# Side-chain changes in a minibinder against dTTP/UTP pyrophosphatase

This site on dTTP/UTP pyrophosphatase from Chlorobium chlorochromatii poses a mixed chemical problem. A strand and loop present polar groups that need hydrogen-bond partners once water is displaced, while the neighboring helix mixes nonpolar and polar side chains. A 90-residue minibinder has to accommodate both surfaces at once. All structures and binding outcomes here are computed predictions, not experimental measurements.

Target sequence: MNLPYPIILASQSPRRRELLALTLLPFETMSVNTPETLNPTLSPEENVLAIAHEKADAVATILAHTKRQAIVLTADTMVAQGRHIFGKPSGFDEAFSMLQHLQGKTHQVHTGFTLRTPTINHSEYVTTHVTLNAMSSEAIAHYLHQQQPYDKAGSYGIQDPLMACHISSINGCYYNVVGLPLSRVWLALQAIIAQQ

Starting binder: QRYKLENLSREELKEFIRKAIKEILRLFGGEEMKEPLKKDFLEDLTYDNLDLIMAVANVSFGVEYTEEEYENNKDEIAEIVREVVKELLQ

Each round changes the baseline, meaning the best design so far.

## Round 1: L to A at position 27, F to Y at position 61

Binder L27 rests on target M30, and its backbone hydrogen-bonds to target R68. Binder F61 only grazes target S31 and N33. The predicted effect of these changes on binding is strongly detrimental, and no reliable pose emerges. Alanine may leave too little nonpolar surface against M30, but its effect cannot be separated from the tyrosine's.

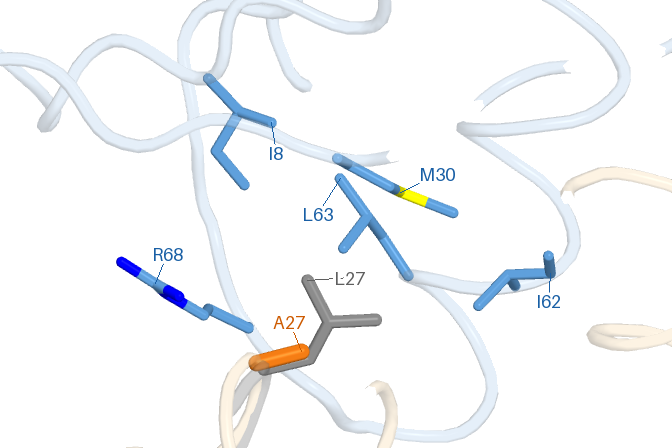
L to A at position 27, overlaid on the earlier pose, with the old side chain gray, the new one orange, and target residues including M30 and R68 blue. Only one of the repeated predictions is pictured each time, with dashes for its possible hydrogen bonds; only those that persist from model to model count as bonds in the text.

## Round 2: E to I at position 23, F to T at position 28, V to F at position 59

Binder E23 hydrogen-bonds to the target's S31 backbone, and binder F28 lies against target T66. Binder V59 contacts target A58 and I62 and pairs backbone to backbone with target N33. Judged against the baseline, the variant's modelled hold is looser.

Binder I23 meets target M30, T28 retains target T66, and F59 spreads to further target residues, including V32 and K55. The lost hydrogen bond at 23 or the bulk at 59 may outweigh this wider contact.

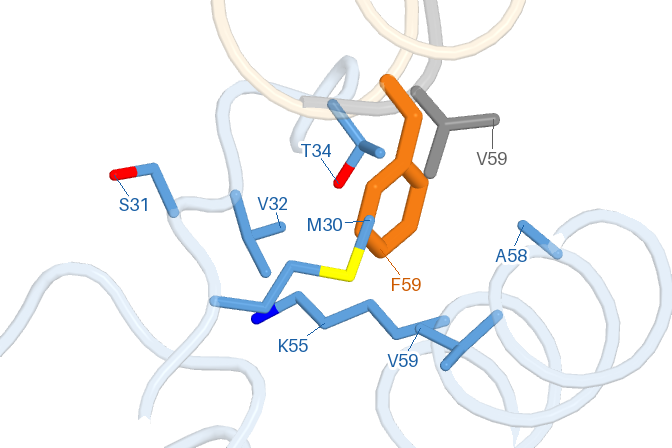
V to F at position 59, with target M30, V32, K55 and A58.

## Round 3: R to S at position 2

Binder R2, in the N-terminal loop, hydrogen-bonds to the target's N33 backbone and lies along target T34 and P35. The serine variant shows greatly reduced predicted binding. It makes no lasting contact from this position, probably because serine is too short to reach the target loop.

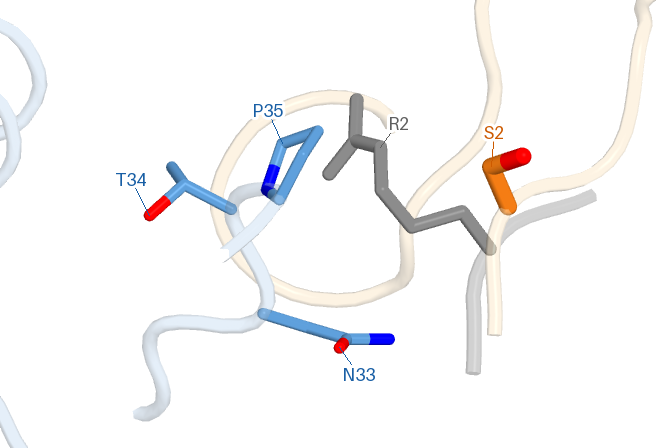
R to S at position 2, with target N33, T34 and P35.

## Round 4: L to V at position 27

In helix 1, binder L27 touches target M30 and bonds through its backbone to target R68. Introducing valine increases the predicted affinity, and the change is carried forward.

V27 keeps the M30 contact but loses the R68 bond. Binder F28 now reaches target M30 and I62, and binder E23 gains a hydrogen bond to the target's S31 side chain. The shorter, still nonpolar valine may let its neighbors settle closer.

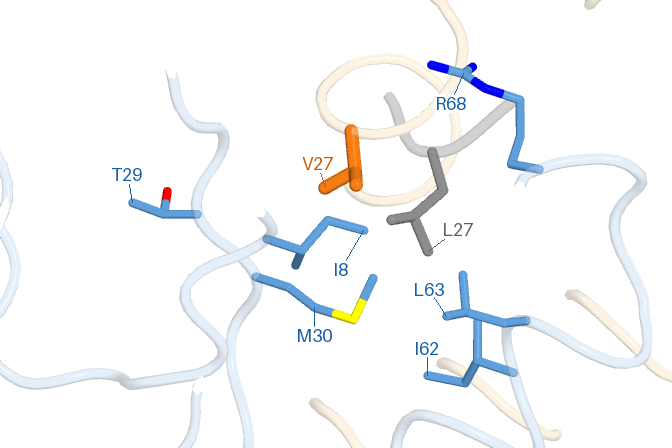
L to V at position 27, with target I8, M30, I62 and R68.

## Round 5: E to K at position 23, V to M at position 27

Binder E23 hydrogen-bonds to target S31, and binder V27 sits on target M30. The variant's affinity is expected to sink far below the baseline, with no dependable placement on the target. Lysine's charged amine cannot accept hydrogen bonds as glutamate does, and methionine may crowd the space that valine fits. Either could be responsible.

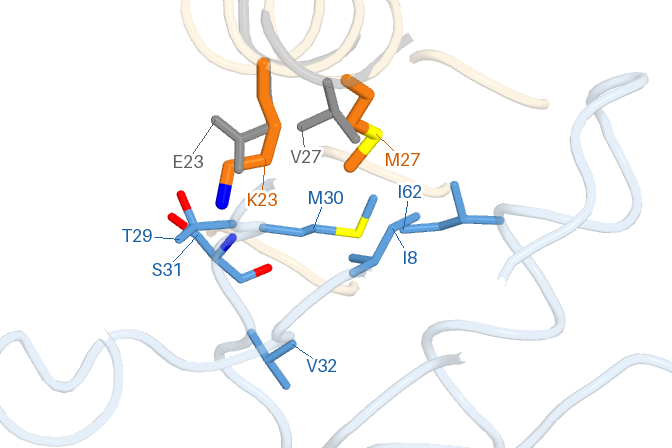
V to M at position 27 and E to K at position 23, overlaid on the earlier pose, with target M30 and S31.

## Round 6: V to L at position 59

Binder V59, in helix 3, lies against target A58 and I62 while bonding to the target's N33 backbone. Given leucine here, the binder is predicted to bind far worse.

L59 keeps those interactions and adds the target's M30, V32 and V59. Binder S60 gains a backbone hydrogen bond to target Q12, while binder D51 loses target H65. As with phenylalanine, extra contact brings no predicted benefit, perhaps because a larger side chain alters how helix 3 sits.

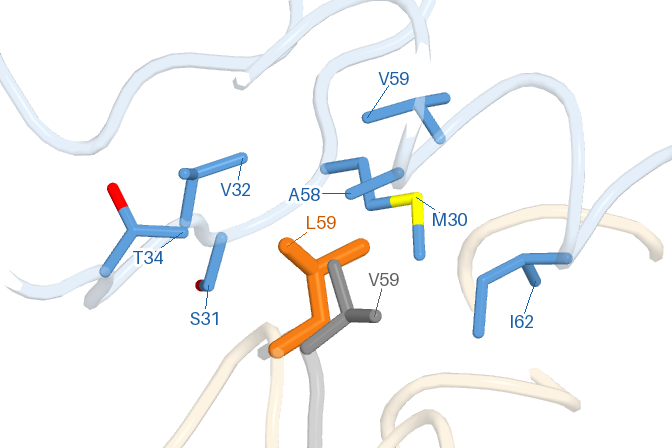
V to L at position 59, with target M30, V32, A58 and I62.

## Round 7: R to K at position 26, A to L at position 55

Binder R26, in helix 1, hydrogen-bonds to the backbone and side chain of target T29. Binder A55, in helix 3, scarcely reaches target I62 and H65. The computed effect on binding is favorable, and both changes enter the baseline.

K26 preserves the T29 bonds, and L55 covers target T61, I62 and H65. Binder V27 gains target I8, although some contacts lapse, including binder E23's bond to the target's S31 side chain. Leucine plausibly fills unused space along the target helix, but neither change is tested alone.

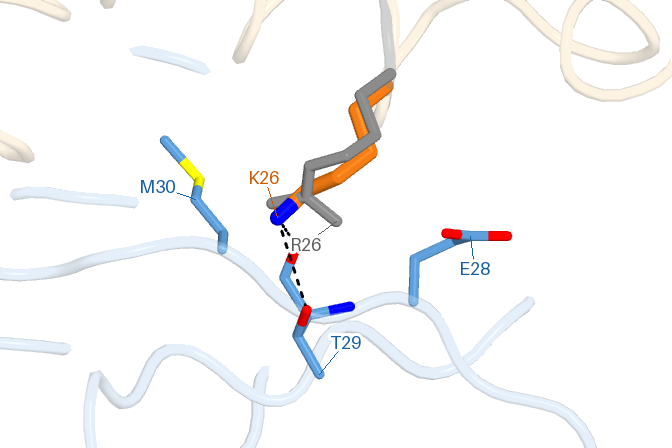
R to K at position 26, with target E28, T29 and M30.

## Round 8: S to K at position 60

Binder S60, in helix 3, sits against target S31 and hydrogen-bonds to its backbone. The lysine variant's predicted hold is much looser than the baseline's, and its pose is uncertain. A long, charged side chain probably cannot fit where the small hydroxyl approaches the target backbone.

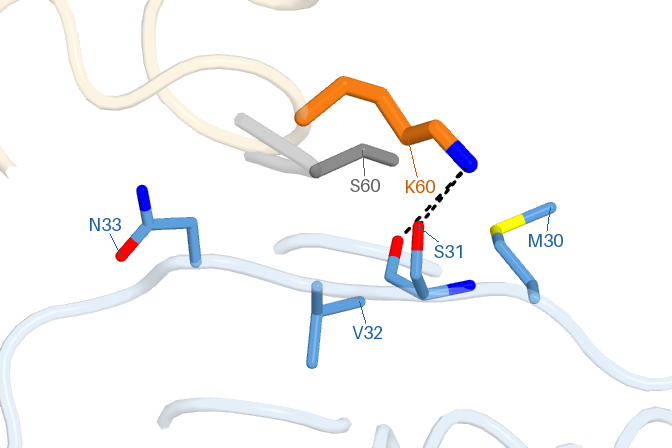
S to K at position 60, with target M30, S31, V32 and N33.

## Round 9: E to K at position 6

Binder E6 lies in a loop without persistent target contact. The variant shows essentially unchanged predicted binding and is not kept. K6 also stays clear of the target, which likely explains why the charge reversal is tolerated.

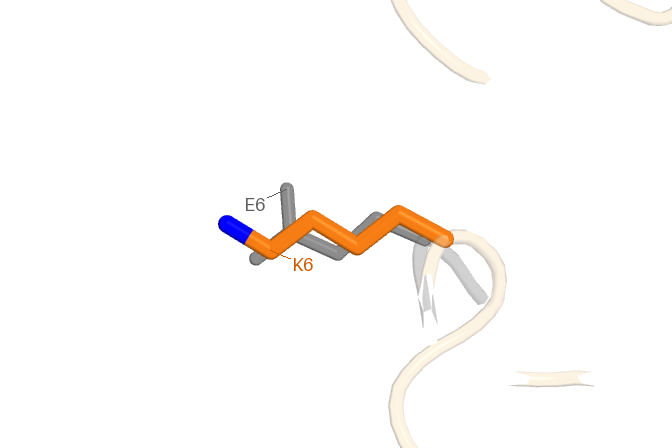
E to K at position 6, with no target residue near enough to draw.

## Round 10: M to N at position 33, L to S at position 52

Binder M33, in helix 2, has no stable target contact, whereas L52, in helix 3, leans on target H65 and T66. Introducing these changes decreases the predicted affinity.

Binder N33 remains out of contact, S52 merely brushes leucine's former partners, and binder F28 loses target T66. Reduced nonpolar coverage is a likely cause, though position 33 could affect the binder's own fold.

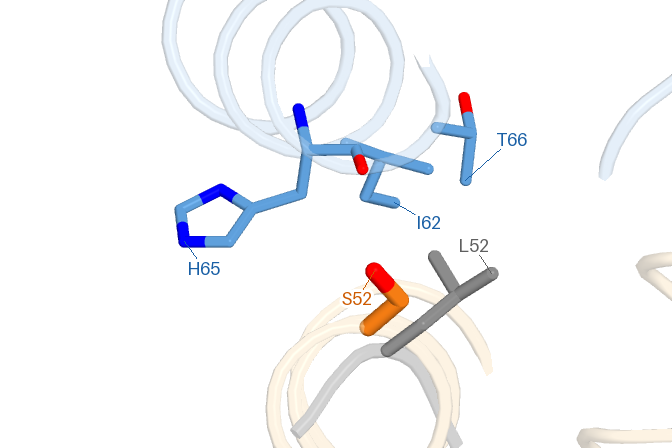
L to S at position 52, with target I62, H65 and T66.

## Round 11: F to I at position 28, S to D at position 60

Binder F28 nestles among target I62, L63, T66 and R68, with a backbone bond to R68. Binder S60 bonds to the target's S31 backbone. The variant's computed affinity falls far below the baseline, and no convincing complex forms. Removing the ring may leave a gap, or aspartate may bury a charge beside the target backbone.

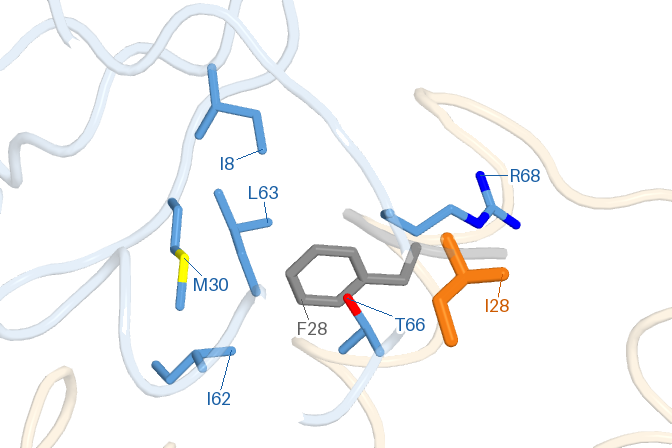
F to I at position 28, overlaid on the earlier pose, with target I62, L63, T66 and R68.

## Round 12: K to N at position 26, F to M at position 28, L to M at position 55

Binder K26 bonds to target T29, while binder F28 and L55 cover the target helix around I62. With these changes, the binder is expected to bind about as well as before, and the baseline stays.

N26 retains the bond to the T29 backbone, M28 touches target T66, and M55 touches target T61 and I62. Binder V27 trades target I8 for a backbone bond to target R68. Flexible, nonpolar methionine may be an adequate substitute despite its narrower contact.

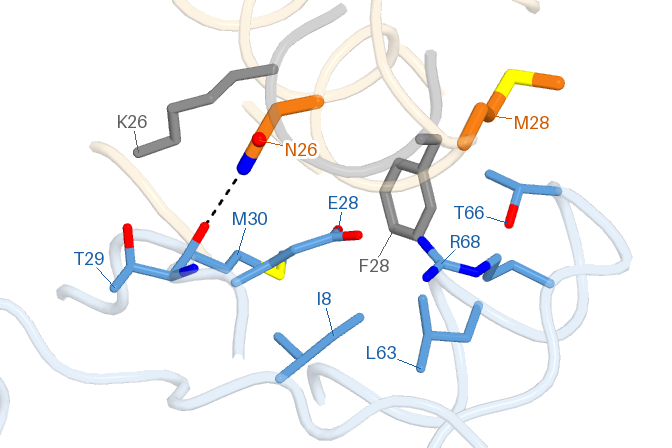
F to M at position 28 and K to N at position 26, with target T29, M30, T66 and R68.

## Round 13: E to H at position 23

Binder E23, in helix 1, contacts target M30 and bonds to the target's S31 backbone. The histidine variant shows reduced predicted binding. H23 keeps these interactions and also presses against S31, while binder V27 loses target I8. The rigid ring may shift helix 1, although the contacts do not fully explain the decline.

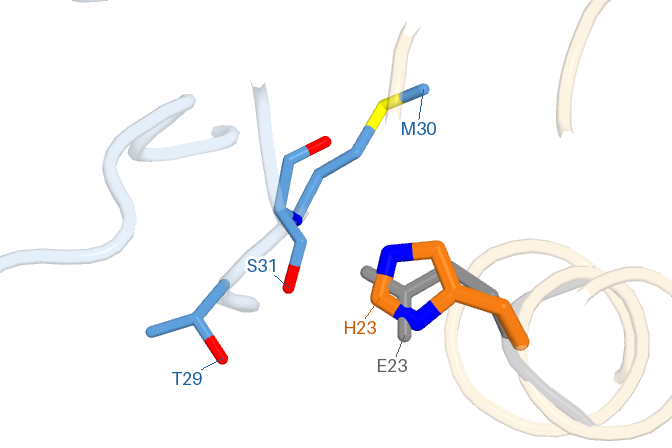
E to H at position 23, with target T29, M30 and S31.

## Round 14: G to D at position 30, V to Y at position 56, G to L at position 62

The binder's loop glycines G30 and G62 skim target R68 and N33, respectively, and binder V56 rests on target I62. Introducing these changes sharply decreases the predicted affinity and leaves no trustworthy pose. Tyrosine may overfill the space at I62, or the loops may need glycine's backbone freedom.

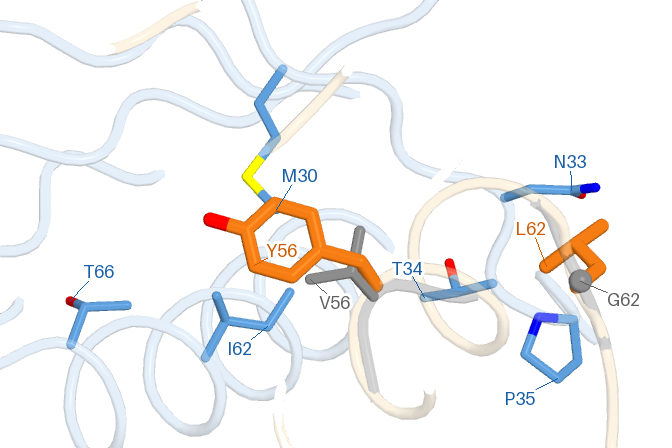
V to Y at position 56 and G to L at position 62, overlaid on the earlier pose, with target N33, I62 and T66.

## Round 15: L to D at position 55

Binder L55 spans target T61, I62 and H65. The aspartate variant's affinity is predicted to drop below the baseline.

D55 touches and hydrogen-bonds to H65 but gives up T61 and I62, while binder V27 regains its backbone bond to target R68. The new bonds apparently do not repay the lost nonpolar contact and the cost of stripping water from a carboxylate.

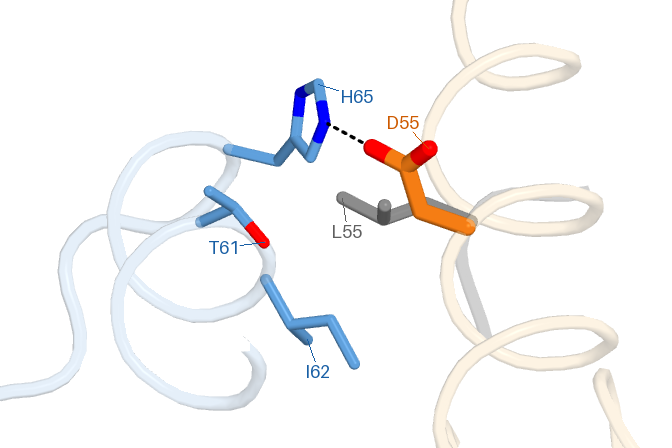
L to D at position 55, with target T61, I62 and H65.

## Round 16: R to Q at position 2, E to D at position 23, F to I at position 61

Binder R2 follows the target loop from N33 to P35, E23 engages target M30 and S31, and F61 lightly touches target S31 and N33. Given these changes, the binder is expected to bind worse.

Q2 and the I61 backbone hydrogen-bond to target N33, but D23 loses regular contact with the target. Binder V27 also leaves target M30, and F28 no longer rests on target R68. Aspartate's shorter reach is a plausible cause, though it is not isolated.

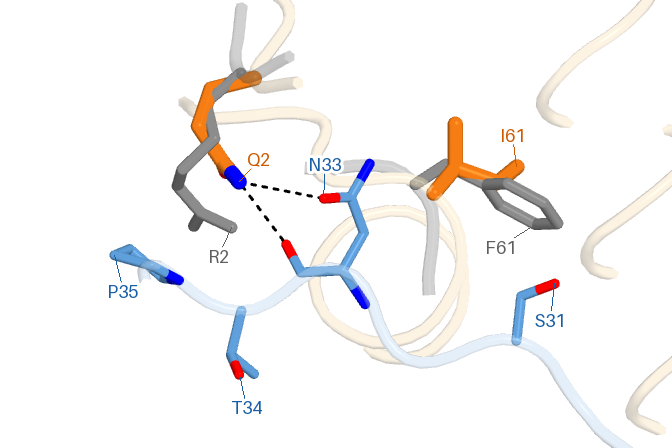
R to Q at position 2 and F to I at position 61, with target S31, N33, T34 and P35.

## Round 17: P to A at position 36, L to E at position 45, R to K at position 82

Binder P36 in helix 2, L45 in a loop and R82 in helix 4 all lack sustained target contact. The predicted effect on binding is favorable, and all three changes are carried forward.

The new residues also stay off the target, so contacts do not explain the gain. Replacing a helical proline might steady the fold, but no single change can be credited.

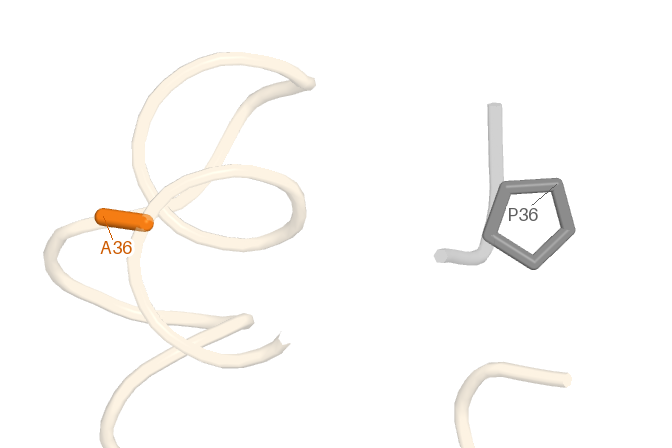
P to A at position 36, with the old binder overlaid on the new pose and no target residue near enough to draw.

## Round 18: R to S at position 2, L to W at position 52, N to L at position 58

Binder R2 engages target N33 through P35, L52 contacts target H65 and T66, and N58 grazes target N33. Against the baseline, the variant's modelled hold is looser.

S2 again loses the target loop, and L58 remains marginal. W52 keeps leucine's partners and adds contact with target I62, including a hydrogen bond to its backbone. Serine is the likeliest cause, since it lowers predicted binding on its own in round 3.

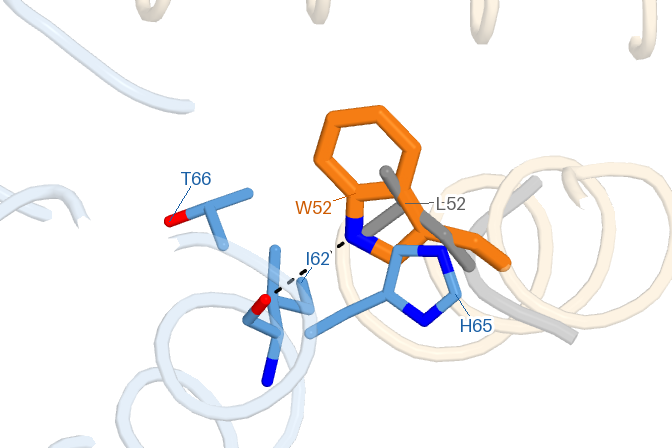
L to W at position 52, with target I62, H65 and T66.

## The final design

The best design comes from round 17 and is predicted to bind far better than the start, with a confidently modelled interface. It carries K26, V27, A36, E45, L55 and K82.

Final binder: QRYKLENLSREELKEFIRKAIKEILKVFGGEEMKEALKKDFLEDETYDNLDLIMLVANVSFGVEYTEEEYENNKDEIAEIVKEVVKELLQ

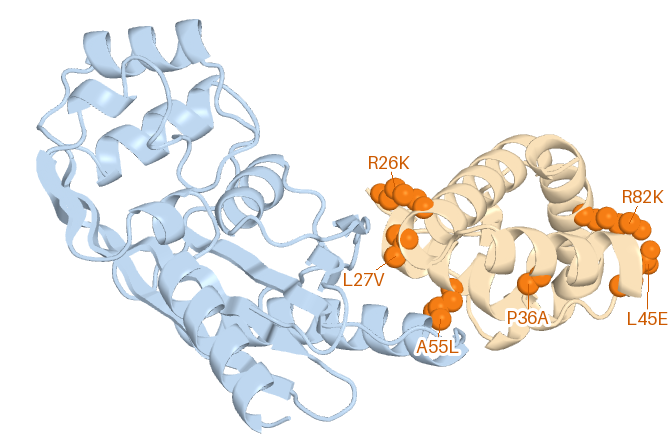
The final complex, with the target pale blue, the binder pale orange, and side chains that differ from the start as orange spheres.

## What this target wants from a binder

Along the target's strand and loop, the predictions favor polar side chains of suitable length to bond with the backbone. These are a long arginine at binder position 2 for target N33, glutamate at 23 and a small serine at 60 for target S31, and a hydrogen-bond donor such as lysine at 26 for target T29.

Over target M30 and the helix around I62, they favor nonpolar side chains matched to the available space: compact valines at binder positions 27, 56 and 59, phenylalanine at 28, and leucines at 52 and 55. Methionine appears tolerable at 28 and 55. The preferences at 26, 28, 52 and 56 rest only on combined changes and are less certain.

The predictions argue against serine at binder position 2, histidine at 23, aspartate at 55, a larger residue at 59 and a charge at 60. Added contacts alone are a poor guide to predicted affinity, and changes away from the interface can also raise it.